The surface that this nanobody covers lies in the C-terminal half of a bacterial HEAT repeat domain-containing protein. Its helices display hydrophobic side chains among glutamates and lysines, with a connecting loop and the chain's tail alongside.

Target sequence: MRRAVTEGLRIWTSRDYFKQHPEIAVQLLSKLNDDESEYVRKSVGNALKDISKKHEKLVINELEQWDLSKKTINQVYKYAMKYIQKKGGHAL

Starting nanobody (VHH): ELQLVESGGGLVQAGGSLTVSCAASGDSLSFYATGWSRQAPGKERELVAEIDIAGTISYADTVKGRFTISRDNAKNTLYLQMNSLKPEDTAMYYCAARQGKGPGYSTEHWGQGTQVTVSG

Structure prediction before any mutation:
């Protein structure tokens, strides 16, 4: 658990490496989408949100493969979608 | 749990206009691909209009230029503005919201429908 939280934070803070390898970042973060710690789940969601700012299709394609019927996974999904949600949800 | 309630259906003369609404509760529509489908008696349900989770709007060819889908996230409500209505638009109109893709773990939510009847 603490090691998983630390890896989540390192992935998020090591953005230069993952700028070149966003697909790897998304795959690693996805493995933590049902972590028992709400702290880890929030960190994962926020990291995916940040990635989605430049890699929207990559993130959407991964998120759509998740079991969104699970509340824990759905929570991560909602954090991850916050940037995309604001873009697509504004009344035009 | 997301719940959807349609309203605004009714009887309208050909050439007329009508707006149907879908009020959502229990969750925000902005987390779903949302849309309108319709089913006339004896026919298969057909997708009429959709806003996907990226915000991209699409329409069936049979309604392009006449129908406009929109979503008001503050009111958590999906709309379908129908203009230049024809008798063949007569159907039960259903609101739907969907998460996920593919069989086995996508979730779908449907309302009970609202009847739109277009008379000549």
């Amino acid at each position: 658990m603490r090691r998983a939280v630390t890896e989540g934070l390192r992935i998020w803070t090591s953005r230069d490496y993952f700028k070149q390898h966003p697909e790897i970042a998304v795959q690693l973060l996805s493995k933590l989408n049902d972590d028992e710690s709400e702290y880890v789940r929030k960190s994962v969601g926020n990291a995916l949100k940040d990635i989605s700012k430049k890699h929207e299709k990559l993130v959407i394609n991964e998120l759509e493969q998740w079991d969104l019927s699970k509340k824990t996974i759905n929570q991560v999904y909602k954090y991850a979608m916050k940037y995309i949600q604001k873009k697509g949800g504004h009344a035009l | 749990e997301l719940q959807l309630v349609e309203s605004g259906g009714g009887l309208v003369q050909a050439g007329g206009s009508l707006t149907v609404s879908c009020a959502a509760s229990g969750d925000s529509l902005s987390f779903y691909a949302t849309g309108w489908s319709r089913q006339a008696p004896g026919k298969e349900r057909e997708l009429v209009a959709e806003i996907d989770i990226a915000g991209t709007i699409s329409y069936a060819d049979t309604v392009k230029g006449r129908f406009t889908i929109s979503r008001d996230n503050a009111k958590n409500t999906l709309y379908l503005q129908m203009n230049s209505l024809k008798p063949e638009d007569t159907a039960m109109y259903y609101c739907a919201a969907r998460q996920g893709k593919g069989p086995g773990y996508s979730t779908e939510h449907w309302g009970q429908g609202t009847q739109v009847t277009v008379s000549g």

Numbering runs sequentially along each chain rather than by an antibody scheme. All structures and outcomes here are computed predictions, and none is measured.

In the starting model, the binder's CDR1 meets target Tyr77, Lys78, Met81 and Gln85. CDR2 rests against target Ile60, Glu64 and Met81, while CDR3 reaches Glu64, Asn74 and the loop from Trp66 to Leu68. Each candidate is made from the current lead, initially this design, and compared with it.

## Candidate 1: Position 55

Gly55Arg, in CDR2, is favored by the calculation. Glycine makes no lasting contact, whereas arginine forms a salt bridge with target Glu56, hydrogen-bonds to the Ile84 backbone and lies against Lys87, Gly88 and Leu92. The binder's framework Arg71 also gains a backbone hydrogen bond with target Leu92. These additions apparently outweigh the nearby positive charge of Lys87, and the candidate becomes the current lead.

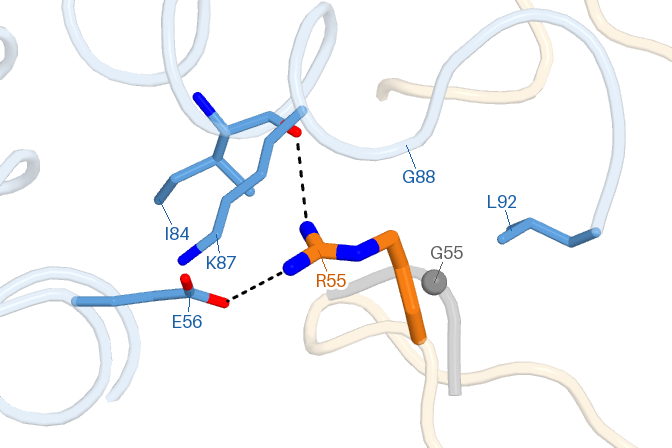
Gly55Arg is shown with the old residue in gray, the new one in orange, and target Glu56, Ile84, Lys87, Gly88 and Leu92 in blue. Only one of the repeated predictions is pictured each time, with dashes for its possible hydrogen bonds; the description keeps to bonds found in a majority of the models.

## Candidate 2: Positions 54, 99 and 101

With Ala54Tyr in CDR2 and Gln99Val and Lys101Tyr in CDR3, predicted binding is greatly reduced. In the current lead, binder Lys101 forms a salt bridge with target Glu64, Gln99 touches target Leu68 and hydrogen-bonds to Asn74, and Ala54 grazes target Glu56 and Ile60. The candidate cannot be placed reliably, so its contacts are unknown. Lost polar pairings and crowding at position 54 are both possible causes.

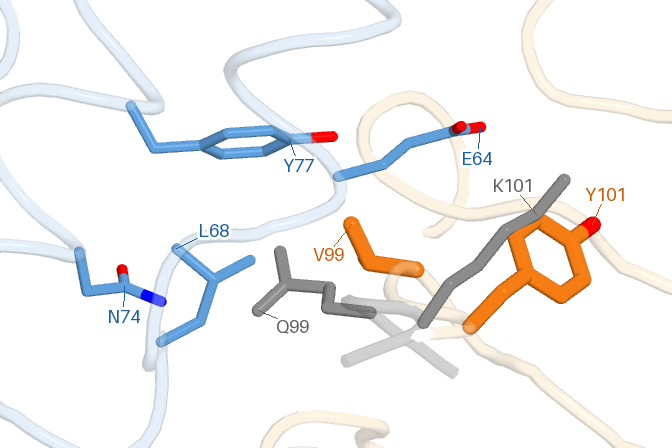
Gln99Val and Lys101Tyr appear with target Glu64, Leu68, Asn74 and Tyr77.

## Candidate 3: Position 102

Gly102Asn, in CDR3, improves predicted binding. Where glycine only skims target Glu64 and Gln65, asparagine settles against Gln65 and hydrogen-bonds to its backbone. Binder Tyr105 adds a backbone hydrogen bond with target Leu68, suggesting that the short amide helps seat the loop. The change is carried forward.

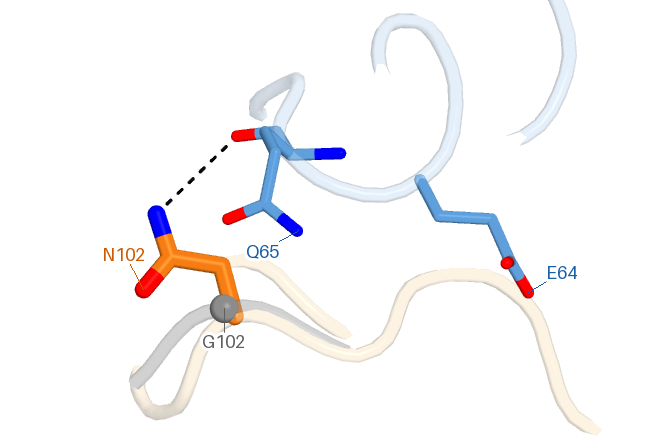
Gly102Asn is drawn beside target Glu64 and Gln65.

## Candidate 4: Positions 53, 54 and 108

Ile53Leu and Ala54Gly in CDR2, with Glu108Tyr in CDR3, leave predicted binding essentially unchanged. Leucine keeps target Ile60 and Glu64 but loses Met81, position 54 remains marginal, and neither residue at 108 engages the target. Binder Arg98 gains a salt bridge with target Glu64, while Tyr105 and Thr107 lose contacts with target Leu68 and Ser69. Gains and losses may cancel, and the current lead stays.

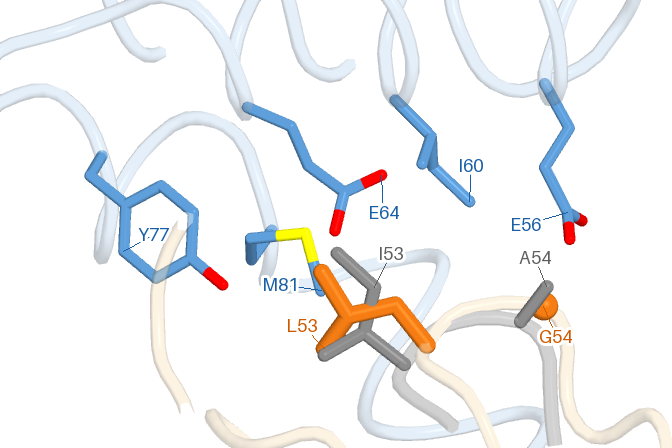
Ile53Leu and Ala54Gly are shown with target Glu56, Ile60, Glu64, Tyr77 and Met81.

## Candidate 5: Positions 30, 31 and 54

Ser30Met and Phe31Ser in CDR1, combined with Ala54Val in CDR2, are strongly disfavored by the calculation. The phenylalanine ring lies among target Tyr77, Lys78, Met81 and Gln85, whereas serine retains only the backbone hydrogen bond to Tyr77. Methionine still contacts target Gln85, and valine reaches Ile60. Loss of the ring is the likeliest cause, although the changes are not separated.

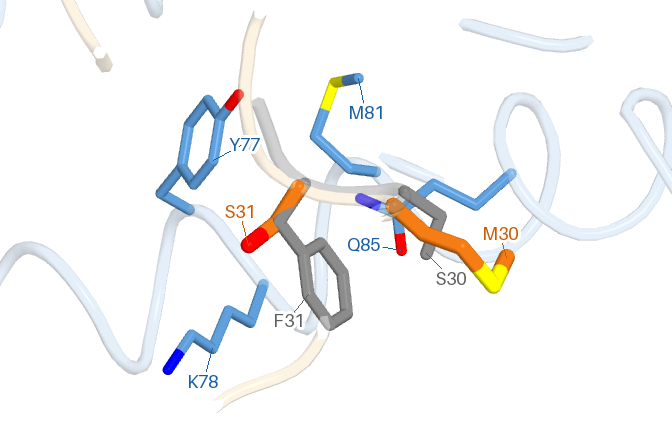
Phe31Ser and Ser30Met appear with target Tyr77, Lys78, Met81 and Gln85.

## Candidate 6: Position 105

After Tyr105Ala, in CDR3, predicted binding is about the same. Alanine gives up the ring's contact with target Trp66 and Asp67 but keeps the backbone hydrogen bond with Leu68. This aromatic side chain seems to contribute little despite touching the target. The change is not adopted.

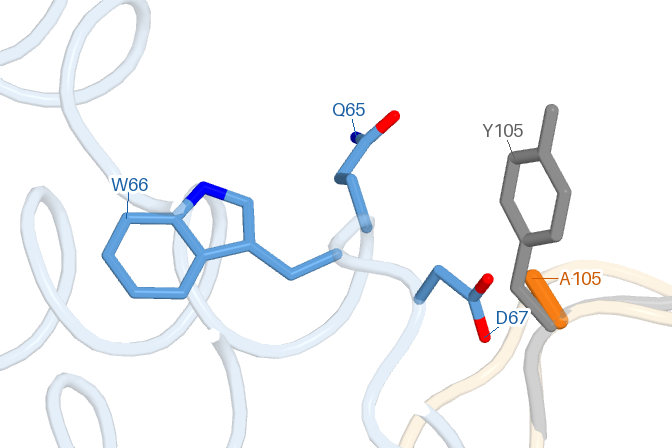
Tyr105Ala is drawn with target Gln65, Trp66 and Asp67.

## Candidate 7: Positions 51, 55 and 107

Ile51Gln and Arg55Trp in CDR2, with Thr107Gln in CDR3, reduce predicted binding. Tryptophan keeps the hydrogen bond to target Ile84 and touches Gln85 and Gly88, but cannot replace the salt bridge with Glu56. Binder positions 51 and 55 both release target Leu92, and framework hydrogen bonds to Gly89 and Leu92 disappear. New contacts between binder Gln107 and target Leu68 apparently fail to offset the lost charge pair and looser tail.

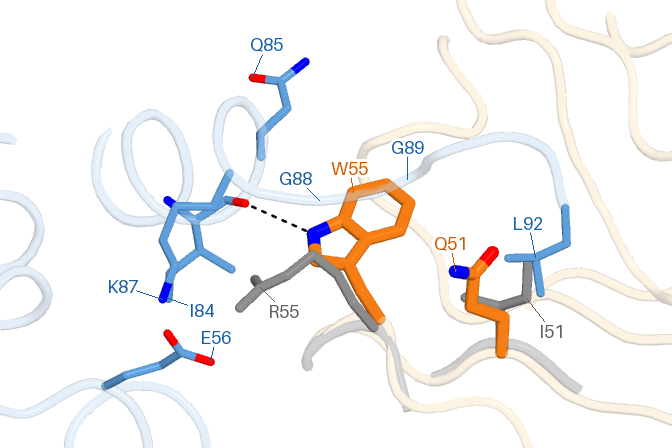
Arg55Trp and Ile51Gln are shown with target Glu56, Ile84, Gln85, Lys87, Gly88, Gly89 and Leu92.

## Candidate 8: Position 27

The calculation strongly disfavors Asp27Tyr, in CDR1. Aspartate forms a salt bridge with target Lys78, while tyrosine merely leans on that lysine. Binder Ile53 also loses contact with target Glu64. A neutral ring appears to be a poor substitute for a complementary charge.

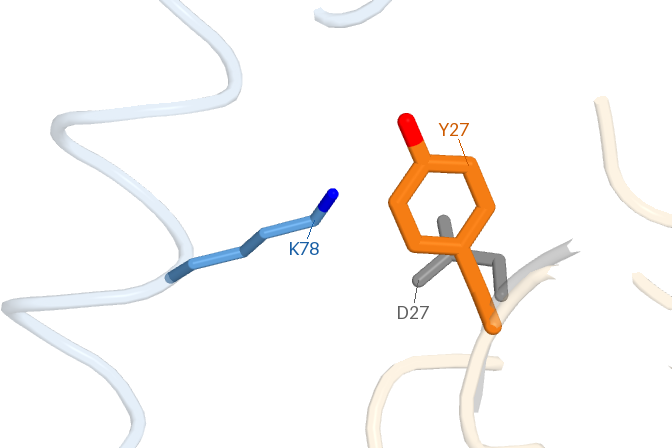
Asp27Tyr is drawn beside target Lys78.

## Candidate 9: Position 27

Asp27Arg, at the same CDR1 site, sharply reduces predicted binding. Arginine finds a hydrogen bond to target Asn74, but puts a positive charge near Lys78 where the salt bridge used to be. Exchanging attraction for repulsion probably costs much more than the new bond returns.

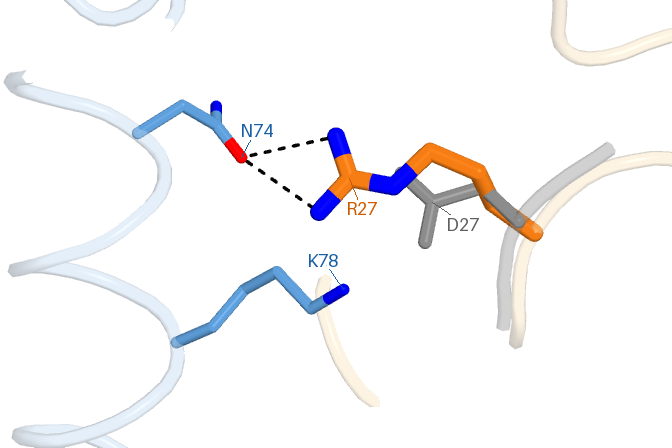
Asp27Arg appears with target Asn74 and Lys78.

## Candidate 10: Positions 31, 53 and 99

Phe31Ala, Ile53Val and Gln99Met, one in each CDR, are heavily disfavored by the calculation. Alanine keeps only the backbone bond to target Tyr77, and the shorter valine no longer reaches Ile60. Methionine stays on target Leu68 and trades the Asn74 hydrogen bond for contact with Tyr77. Binder Ser30 and Arg71 also lose hydrogen bonds. No single change can be blamed, though removal of the Phe31 ring is shared with candidate 5.

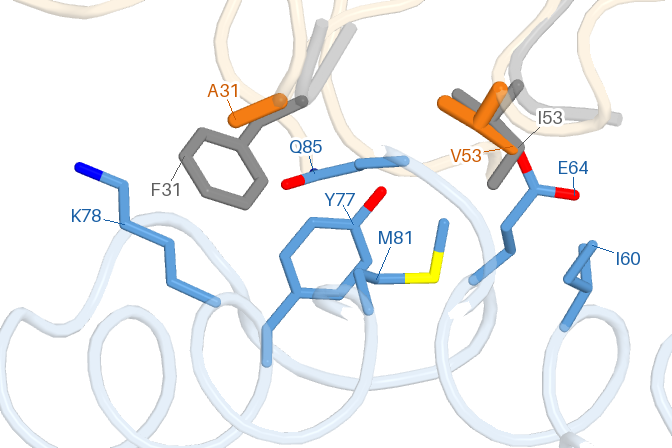
Ile53Val and Phe31Ala are shown with target Ile60, Glu64, Tyr77, Lys78, Met81 and Gln85.

## Candidate 11: Position 27

With Asp27Leu in CDR1, predicted binding is greatly reduced. Leucine resembles aspartate in shape but has no charge, and it hardly meets target Lys78. Binder Phe31 also stops resting on target Tyr77. Aromatic, basic and aliphatic replacements all fare badly, which points to the missing salt bridge as their common problem.

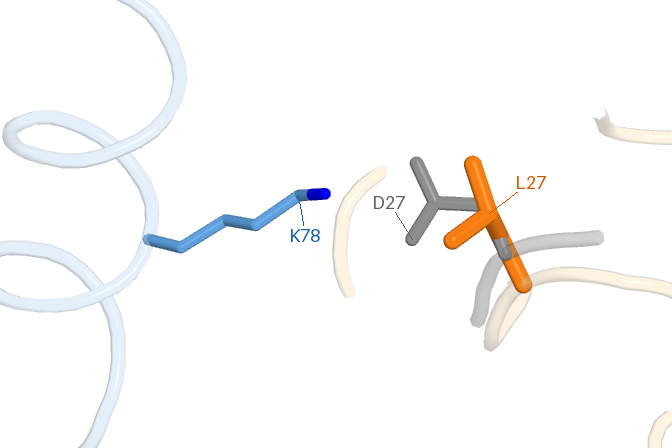
Asp27Leu is drawn next to target Lys78.

## Candidate 12: Position 28

Ser28Arg, in CDR1, is neither favored nor disfavored by the calculation. Both residues only brush target Gln85, so the added length and charge seem to find no partner. The current lead keeps its serine.

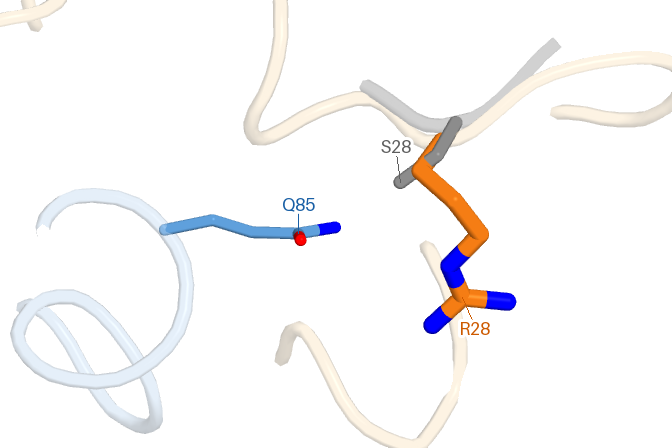
Ser28Arg appears beside target Gln85.

## Candidate 13: Position 105

Tyr105Gly, in CDR3, leaves predicted binding about unchanged. Contact with target Trp66 and Asp67 disappears, but glycine makes backbone hydrogen bonds with Leu68 and Ser69. Elsewhere, binder Arg55 slips off target Gly88. The tyrosine side chain again looks dispensable, and the current lead stands.

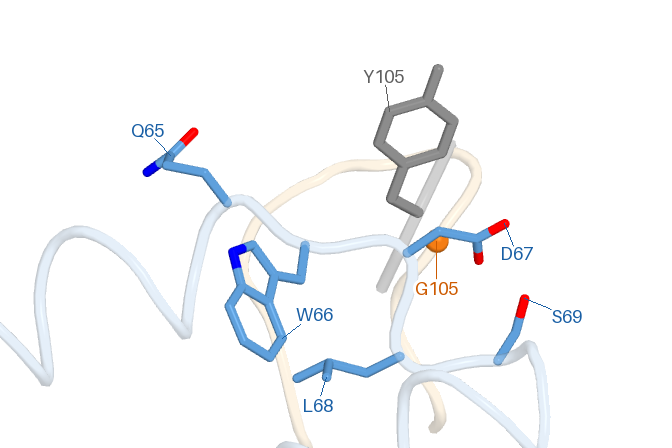
Tyr105Gly is shown with target Gln65, Trp66, Asp67, Leu68 and Ser69.

## Candidate 14: Positions 28, 53 and 104

Ser28Glu, Ile53Leu and Gly104Lys, one in each CDR, together improve predicted binding. Glutamate turns a glancing contact with target Gln85 into a hydrogen bond. Leucine covers target Ile60, Glu64 and Met81 as isoleucine does, and position 104 has no stable partner before or after. Binder Asn102 gains a backbone bond with target Glu64, while Ile51, Arg55 and Gln99 give up contacts with target Leu92, Gly88 and Asn74, respectively. The new hydrogen bonds may explain the gain, but no change is tested alone. All three pass into the current lead.

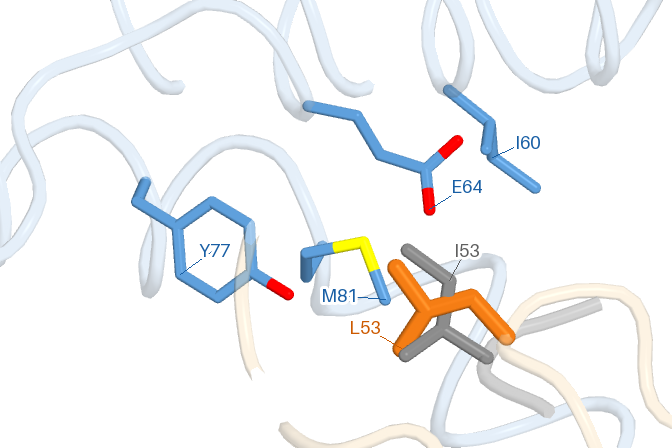
Ile53Leu is drawn with target Ile60, Glu64, Tyr77 and Met81.

## Candidate 15: Position 31

Phe31Asp, in CDR1, is strongly disfavored by the calculation. No dependable model of the complex emerges, so new contacts cannot be described. A small carboxylate presumably suits neither target Tyr77 nor Met81, against which the ring rests. This single change supports the importance of Phe31 suggested by candidates 5 and 10.

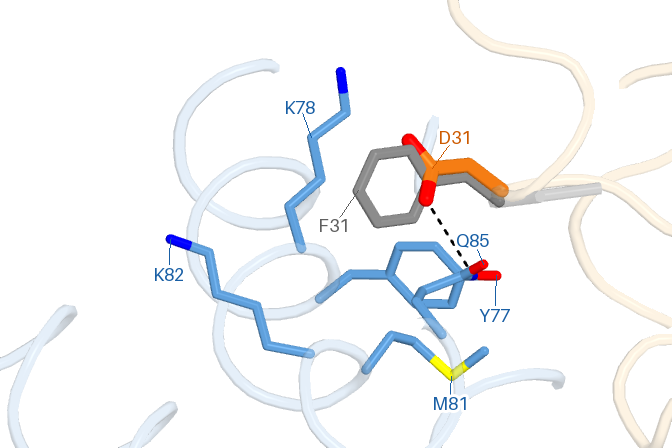
Phe31Asp appears with target Tyr77, Lys78, Met81, Lys82 and Gln85.

## Candidate 16: Position 105

Predicted binding holds steady with Tyr105Val, in CDR3. Valine touches target Asp67 but not Trp66, and binder Asn102 loses its hydrogen bonds to the target backbone at Glu64 and Gln65. The contacts do not explain why those losses cost so little. Tyrosine is retained.

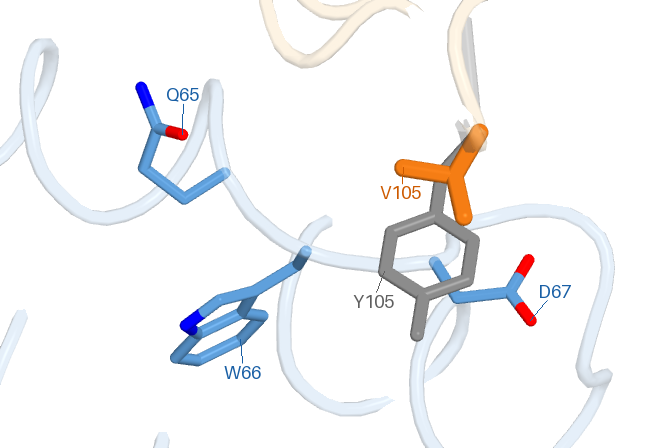
Tyr105Val is shown beside target Gln65, Trp66 and Asp67.

## Candidate 17: Positions 30, 51 and 102

Ser30Asp, Ile51Leu and Asn102Gln, spread across the three CDRs, greatly reduce predicted binding. Aspartate touches target Gln85 without serine's hydrogen bond, and leucine loses a faint contact with Leu92. The longer glutamine still hydrogen-bonds to target Gln65 but gives up asparagine's bonds to the backbone. Binder Asn73 and Ala74 also lose hydrogen bonds with target Gly89 and His90. The penalty may be cumulative, since candidate 16 tolerates loss of the Asn102 bonds.

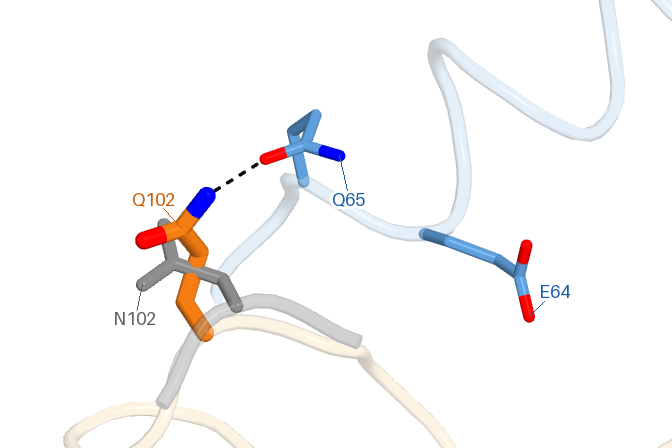
Asn102Gln is drawn with target Glu64 and Gln65.

## The resulting design and the target's preferences

Candidate 14 is the best design overall. It carries Ser28Glu, Ile53Leu, Gly55Arg, Gly102Asn and Gly104Lys, its interface is modelled with confidence, and its predicted binding is greatly improved over the start.

Final nanobody: ELQLVESGGGLVQAGGSLTVSCAASGDELSFYATGWSRQAPGKERELVAEIDLARTISYADTVKGRFTISRDNAKNTLYLQMNSLKPEDTAMYYCAARQGKNPKYSTEHWGQGTQVTVSG

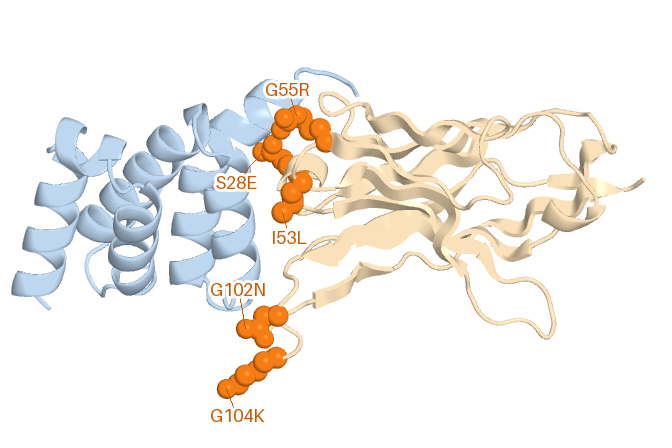
The whole final complex shows the target in pale blue and the binder in pale orange, with side chains that differ from the start as orange spheres.

The predictions favor a binder anchored through CDR1, with aspartate at 27 facing target Lys78 and phenylalanine at 31 against target Tyr77 and Met81. In CDR2, they favor isoleucine or leucine at 53 over target Ile60, and arginine at 55 reaching target Glu56 and the tail. In CDR3, asparagine at 102 offers a short amide to the backbone of target Gln65. Binder Glu28 and Ser30 beside target Gln85, binder Lys101 opposite target Glu64, and the framework bonds to the tail also seem worth keeping, although none is tested in isolation.

Binder position 105 tolerates much smaller residues, so not every visible contact carries weight. The calculation disfavors removing the negative charge at 27 or replacing the ring at 31 with a small or charged group. It also disfavors combinations that give up the salt bridge at 55 or 101, or that undo the framework's hydrogen bond to target Gly89.